Mutating a minibinder against a Pseudoalteromonas helix-hairpin-helix protein

The target was the helix-hairpin-helix DNA-binding motif class 1 domain-containing protein from Pseudoalteromonas.

Target sequence: MHIKRMLLITSLLFFTHSYAAEKAPSLLTPKSQPDNIEHIRVINVNSAHLEELAALPGIGKKKAQAIIDYRIKHGNFFDLTSLSQVKGIGQGILGKLEGKVAF

Starting binder: SEEDKLIKEIVQLAVQIIISEKNLKENEEQLAKLEELLKKMKGSAAAAEVTKIIIYRRKNIRLQKASLRRQFKKYIRLLKRLERLA

A model of the two together, with the target as the first chain:
């Protein structure tokens, strides 16, 4: 086990956890941050409301409701593959969701 | 630029990891509450149903931990790539 790498990983994640995601980018690499970093948006699919889910690419109101119905009935999603169990969510849509959702 | 795109990907992944760690903590807390409830239900038909829920939630937590470990590995790979560009 690489103890120094684990400490680095833990400190970076603890650091970003202690600060809101909006603040973490400025502390990681201030001189390397592009102007559009503050536009980064990640949707928590396990708690998001209908309107938030419907705003995701390839997800309209009907699919957004299906996501909510599925998580109520079957429990939380844990990765992109588990999202594919919702009717109408296939590989094309999963590709569009990369980097935009969290579980 | 290549560096800018990499930084954006790293920040996106960090935000995803933070949210996923919070969700995992909440799921573990809910599981612990269900496990305590089961101890109080001693041998009832309701205990069998709660046991099924617990088994299902344990499976999902294991899968979520595996997914989170893969995200940590990717995060480290991207940091190493950024270090080489700098």
């Amino acid at each position: 086990m690489h103890i120094k790498r684990m400490l680095l990983i833990t400190s970076l994640l603890f650091f970003t956890h202690s600060y809101a995601a909006e603040k973490a980018p400025s502390l990681l690499t201030p001189k390397s941050q592009p102007d559009n970093i503050e536009h980064i948006r990640v949707i928590n699919v396990n708690s998001a409301h209908l309107e938030e889910l419907a705003a995701l690419p390839g997800i309209g109101k009907k699919k957004a409701q299906a996501i909510i119905d599925y998580r109520i009935k079957h429990g939380n999603f844990f990765d992109l593959t588990s999202l594919s169990q919702v009717k109408g969510i296939g590989q094309g849509i999963l590709g569009k969701l990369e980097g935009k959702v969290a579980f | 630029s290549e560096e800018d795109k990499l930084i954006k990907e790293i920040v996106q992944l960090a935000v995803q990891i933070i949210i996923s760690e919070k969700n995992l903590k909440e799921n573990e807390e809910q599981l612990a509450k269900l496990e305590e409830l089961l101890k109080k239900m001693k041998g009832s038909a309701a205990a069998a149903e709660v046991t099924k829920i617990i088994i299902y939630r344990r499976k999902n937590i294991r899968l979520q931990k595996a997914s989170l470990r893969r995200q940590f590995k990717k995060y480290i790979r991207l940091l190493k790539r950024l270090e080489r560009l700098a």

Every structure and binding outcome here is a prediction from a modelled interface, not a measurement.

The first design was L63M+S67E+R70Y, on the binder's second helix. L63 had rested against target F78, S67 had grazed target F78 and D79, and R70 had no steady partner. The mutations left the binder's predicted hold looser than at the start. No reliable bound arrangement emerged, so contacts could not explain it, although a glutamate beside target D79 may have been repelled.

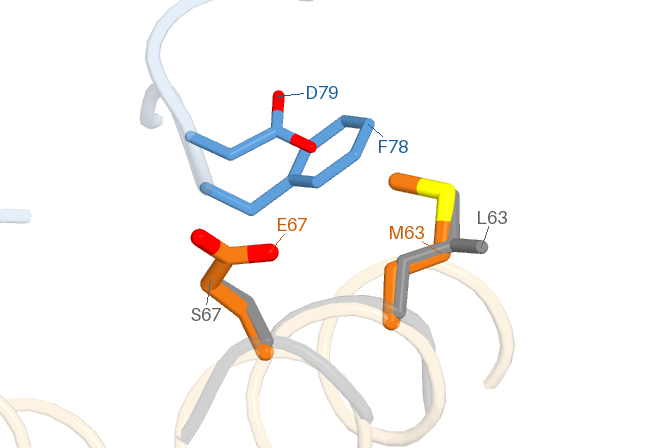
S67E and L63M near target F78 and D79, with the variant laid onto the earlier pose, old side chains in gray, new ones in orange and target residues in blue. Here and below, any dashes link polar atoms that lie close in one sampled model; the discussion ignores those that don't recur across predictions.

In I17T+L82V, binder I17 had brushed target L13, while L82 had no stable contact. This variant was predicted to bind about as well as the starting design, which was retained. The binder shifted, but neither new residue engaged the target, suggesting that these positions contributed little.

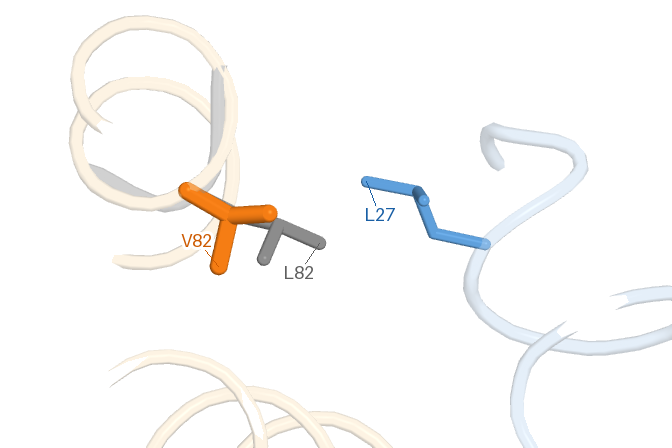
L82V near target L27, with the old binder laid onto the new pose.

V15R+Y56E changed both helices. On the first, V15 had packed against target V42, and on the second, Y56 had hydrogen-bonded to the backbone of target H74. Predicted affinity was far higher, making this the best design so far. R15 lay along target I40 and bonded to its backbone, while E56 only skimmed target H74. As the binder moved, its N60 and S67 gained bonds to the backbones of target N76 and F78. Arginine's reach and the new seating plausibly helped, though neither mutation was tested alone.

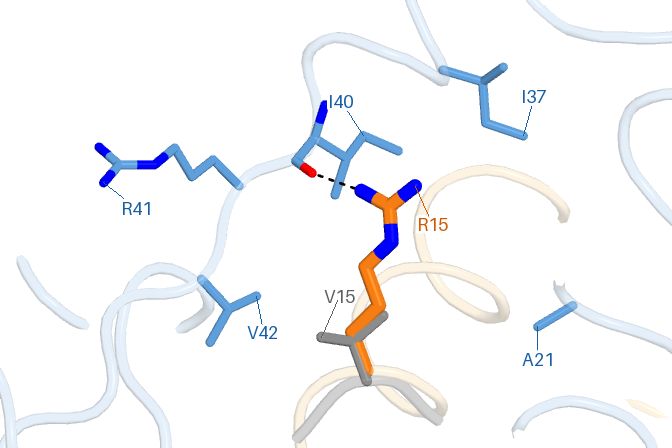
V15R among target I37, I40, R41 and V42.

On that background came L6V+I18S+Q64M. Only Q64, on the second helix, had been engaged, touching target F78 and bonding to the backbone of target F103. The variant was expected to bind more weakly than the best design so far. M64 still touched target F78 but lost the bond, and binder Q12 and N60 lost their bonds to the target backbone too. V6 and S18 added little. Losing the amide at 64 may have unsettled the polar contacts around it.

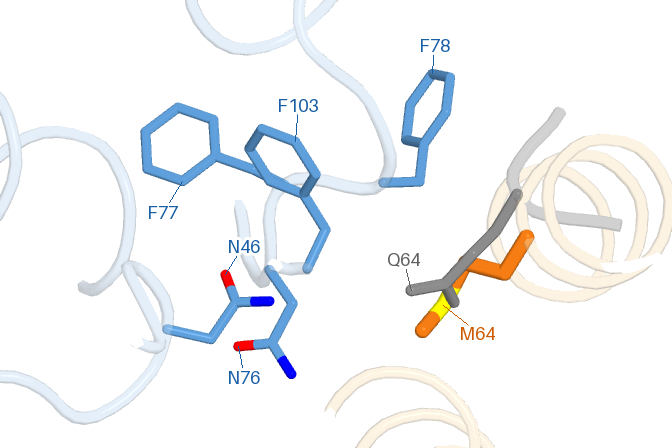
Q64M beside target N76, F78 and F103.

In I19V+N27S+L63K, I19 on the first helix had sat against target V42, N44 and A102, N27 had grazed target N76, and L63 had leaned on target F78. The modelled interaction was weakened. S27 bonded to target N76, but V19 no longer reached target V42, and binder Q64 lost its bond to target F103. K63 stayed on target F78, where a charged side chain probably suited the aromatic ring less well than leucine.

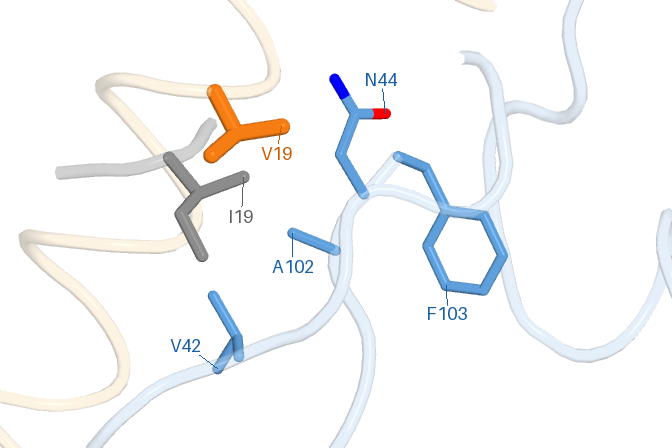
I19V against target V42, N44 and A102.

Q16M+Q64M replaced two glutamines. Q16 had touched target V42 and A102 and bonded to the backbone of target V101, while Q64 had engaged target F78 and F103. The pair left the computed hold far looser than in the best design so far. Both methionines packed, but neither kept its hydrogen bond. Binder N60 and S67 also lost their bonds, and binder R70 lost a salt bridge to target D79. Greasy contact apparently could not replace amides that paired with exposed backbone.

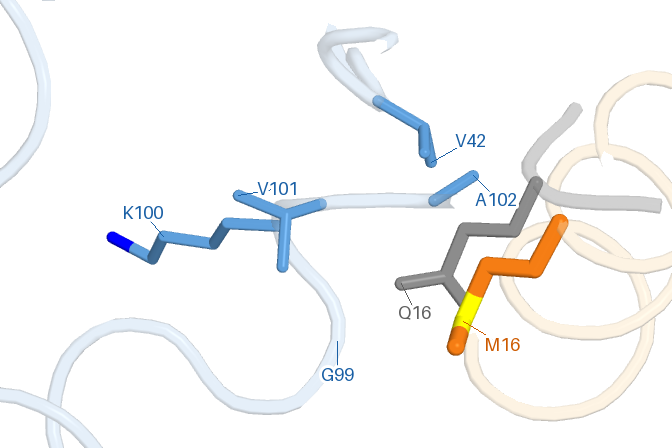
Q16M near target V42, G99, V101 and A102.

K8L+E21D altered the first helix, where K8 had lain against target I40 and E21 had no lasting contact. The variant was predicted to bind less avidly than the best design so far. L8 spread over target P34, N36, I37 and I40, and D21 stayed unengaged. The added packing did not explain the result.

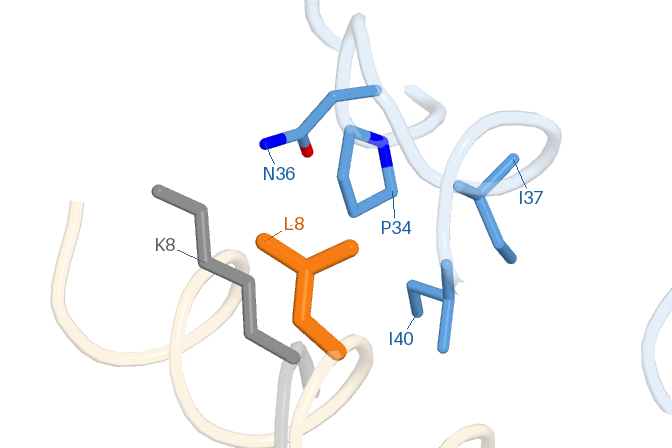
K8L among target P34, N36, I37 and I40.

In L13T+L63K, binder L13 had no regular partner and L63 had rested on target F78. Computed affinity was far lower than that of the best design so far, and the binder could not be placed with confidence. This second setback involving K63 suggested a preference for leucine, though threonine at 13 might also have destabilized the first helix.

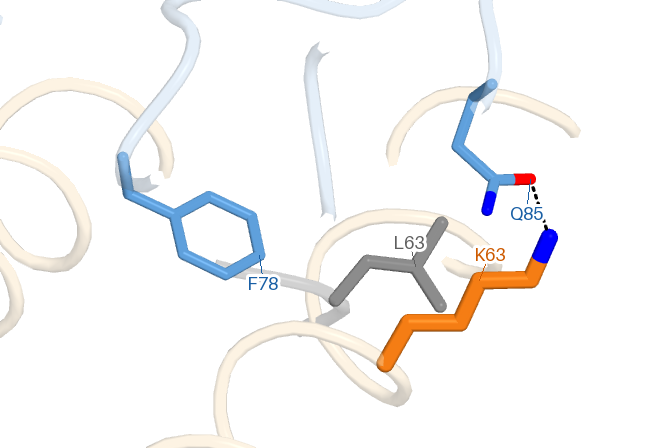
L63K near target F78 and Q85.

R15N+Q16A+I76E replaced R15 and Q16, which had bonded to the backbones of target I40 and V101, along with binder I76, which had no steady contact. The variant was expected to bind far more weakly than the best design so far. There was no trustworthy complex to inspect. The shorter side chains probably gave up reach at 15 and hydrogen bonding at 16, but harm from the new glutamate could not be excluded.

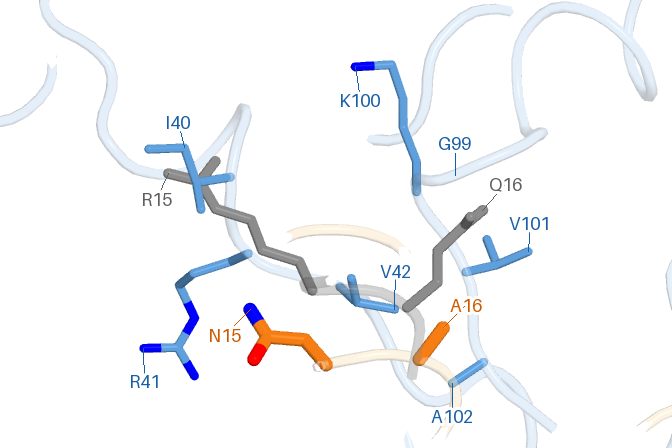
Q16A and R15N near target I40, V42, V101 and A102.

R15I+Q64M removed the arginine that had held target I40 and the glutamine that had met target F78 and F103. The predicted interaction was greatly weakened. I15 settled on target V42 and M64 on target F78, both without hydrogen bonds. As in the other Q64M designs, binder N60 lost its bond to target N76, again suggesting that packing was a poor exchange for these polar contacts.

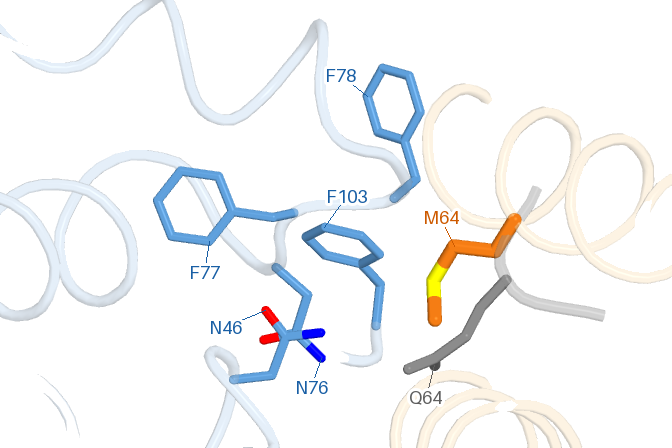
Q64M with target N46, N76, F78 and F103.

In V11Q+Q12L, on the first helix, V11 had touched target I37, while Q12 had touched target I40 and G99 and bonded to the latter's backbone. The mutations left the predicted hold far tighter, and this became the best design so far. Q11 stayed on target I37, and L12 lay on target G99 without the bond. In the shifted complex, binder R15 reached target I37 and binder Q64 bonded to target N76, while binder Q16 and I19 left target V42. The gain may have come from this reseating, with neither mutation separately creditable.

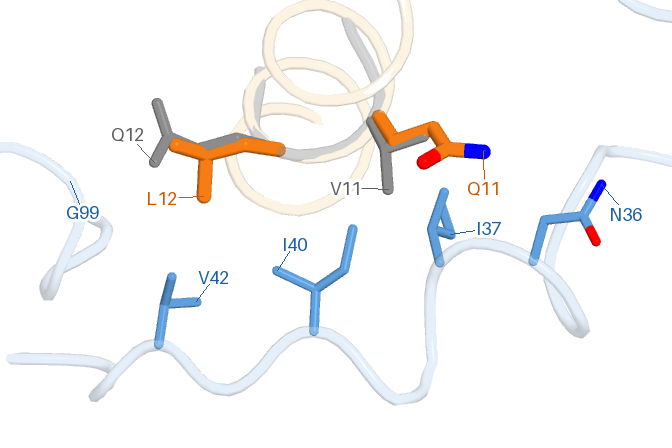
Q12L and V11Q near target I37, I40 and G99, with the old binder laid onto the new pose.

E21I+N60H was built on that design. E21 had been unengaged, while N60 had nestled against target G75 and N76, bonding to the latter's backbone. The variant was predicted to bind far less avidly. I21 merely brushed target F15, H60 made only glancing contacts, and binder N23 and Q64 lost their bonds to target N76. The bulkier ring probably fitted this target loop poorly.

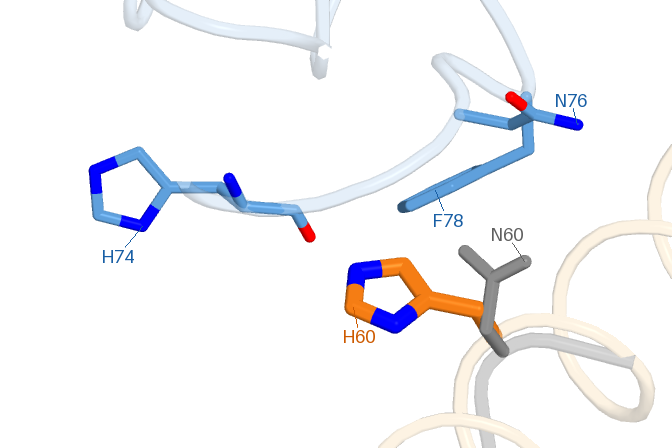
N60H near target H74, N76 and F78, with the old binder laid onto the new pose.

In E3D+I17V+Q64R, only Q64 had held steady contacts, with target N76, F78 and F103. Modelled affinity was far lower than that of the best design so far. Yet D3 formed a salt bridge with target R5, V17 touched target L27, and R64 bonded to the backbones of target F77 and F103. Binder positions 23 and 64 both lost bonds to target N76, so arginine may have been too long to preserve the local fit.

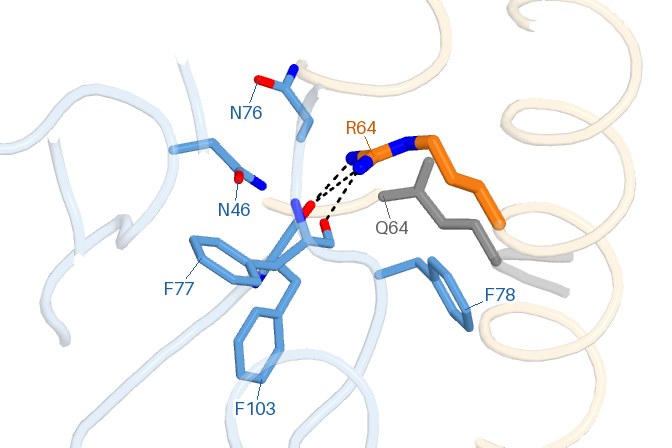
Q64R beside target N76, F77, F78 and F103.

I7T+E83M changed residues near the binder's two ends. I7 had touched target L8, and E83 had no stable partner. The variant was expected to bind about as tightly as the best design so far and was not carried forward. Neither new residue held a contact, so the packing at 7 seemed dispensable.

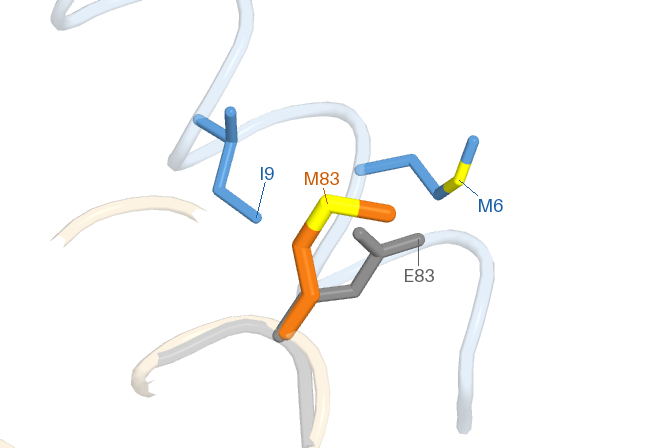
E83M near target M6 and I9, with the old binder laid onto the new pose.

In R15E+N27L+E56R, R15 had lain across target I37 and I40, N27 had touched target N76, and E56 had bonded to target H74. The computed interaction was weakened. Binder L27 still met target N76, but E15 only grazed target V42, and R56 only grazed target K73 and H74. Glutamate probably suited the isoleucine patch poorly, and arginine may have been unwelcome beside target K73.

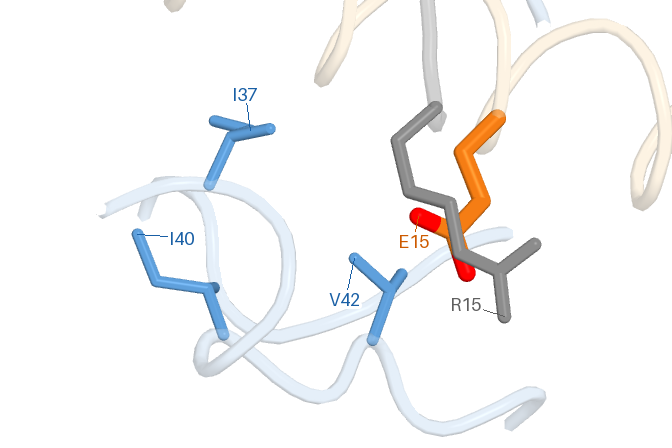
R15E near target I37, I40 and V42.

R15M+K65R again replaced the arginine lying on target I37 and I40, together with the unengaged K65. The pair left the predicted hold about as it was, and the best design so far stood. M15 kept the contact with target I37, and R65 found no partner. In this background, a long side chain able to pack at 15 appeared to matter more than a positive charge.

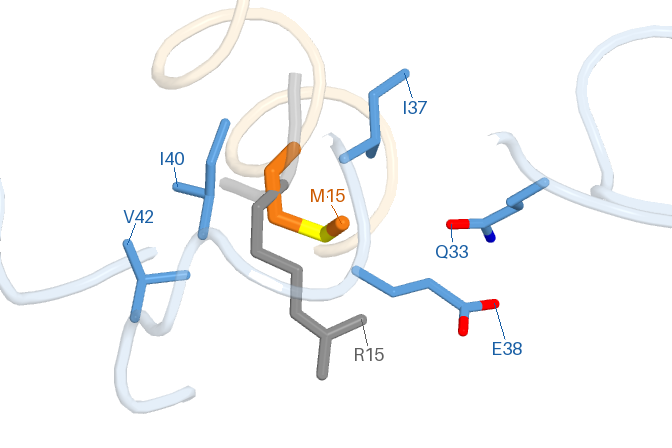
R15M among target I37, E38, I40 and V42.

In I19V+N27S+L79N, I19 had packed against target N44 and A102, N27 against target N76, and L79 against target L12. The variant was predicted to bind more avidly than the best design so far and replaced it. V19 kept its partners, S27 bonded to target N76, and N79 hovered by the target loop around L27 to S32. Binder R57 gained a bond to the backbone of target I72, while binder Q64 lost its bond to target F103. I19V+N27S had fared worse alongside L63K, so the difference probably lay in the third mutation or the newer background, where position 19 had already left target V42.

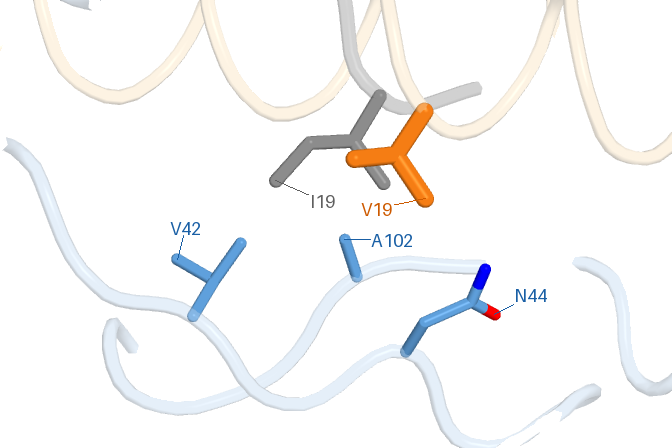
I19V beside target V42, N44 and A102.

That design was the best overall. It carried V11Q+Q12L+V15R+I19V+N27S+Y56E+L79N, had a confidently modelled interface, and was predicted to bind far better than the start.

Final binder: SEEDKLIKEIQLLARQIIVSEKNLKESEEQLAKLEELLKKMKGSAAAAEVTKIIIERRKNIRLQKASLRRQFKKYIRLNKRLERLA

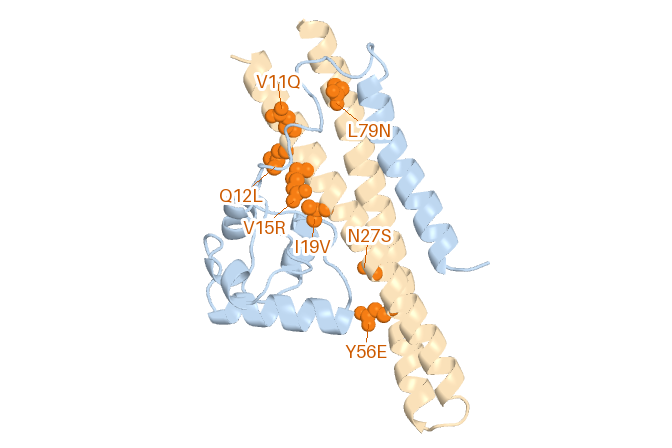
The whole final complex, with the target in pale blue, the binder in pale orange and side chains that differ from the start as orange spheres.

On the binder's first helix, the predictions favored Q11 and a long side chain at 15, arginine or methionine, over the target's I37 and I40 patch, with leucine at 12 on target G99 and a compact hydrophobic residue at 19 against target N44 and A102. Polar residues completed that face: Q16 bonded to the backbone of target V101, S27 to target N76, and N23, which was never varied, to target N44, N76 and F103.

On the second helix, they favored hydrogen bonding along the target stretch from I72 to D79, much of it to backbone. Binder E56, R57, N60, Q64 and S67 supplied those bonds, with L63 against target F78 and R70 paired with target D79.

Because mutations always came in groups, these preferences remained inferences. The predictions argued against replacing the binder's amides at 16, 60 and 64, putting lysine at 63, or reversing the charges at 15 and 56. Extra contacts alone were a poor guide, and the favored designs combined packing with hydrogen bonds around target N76.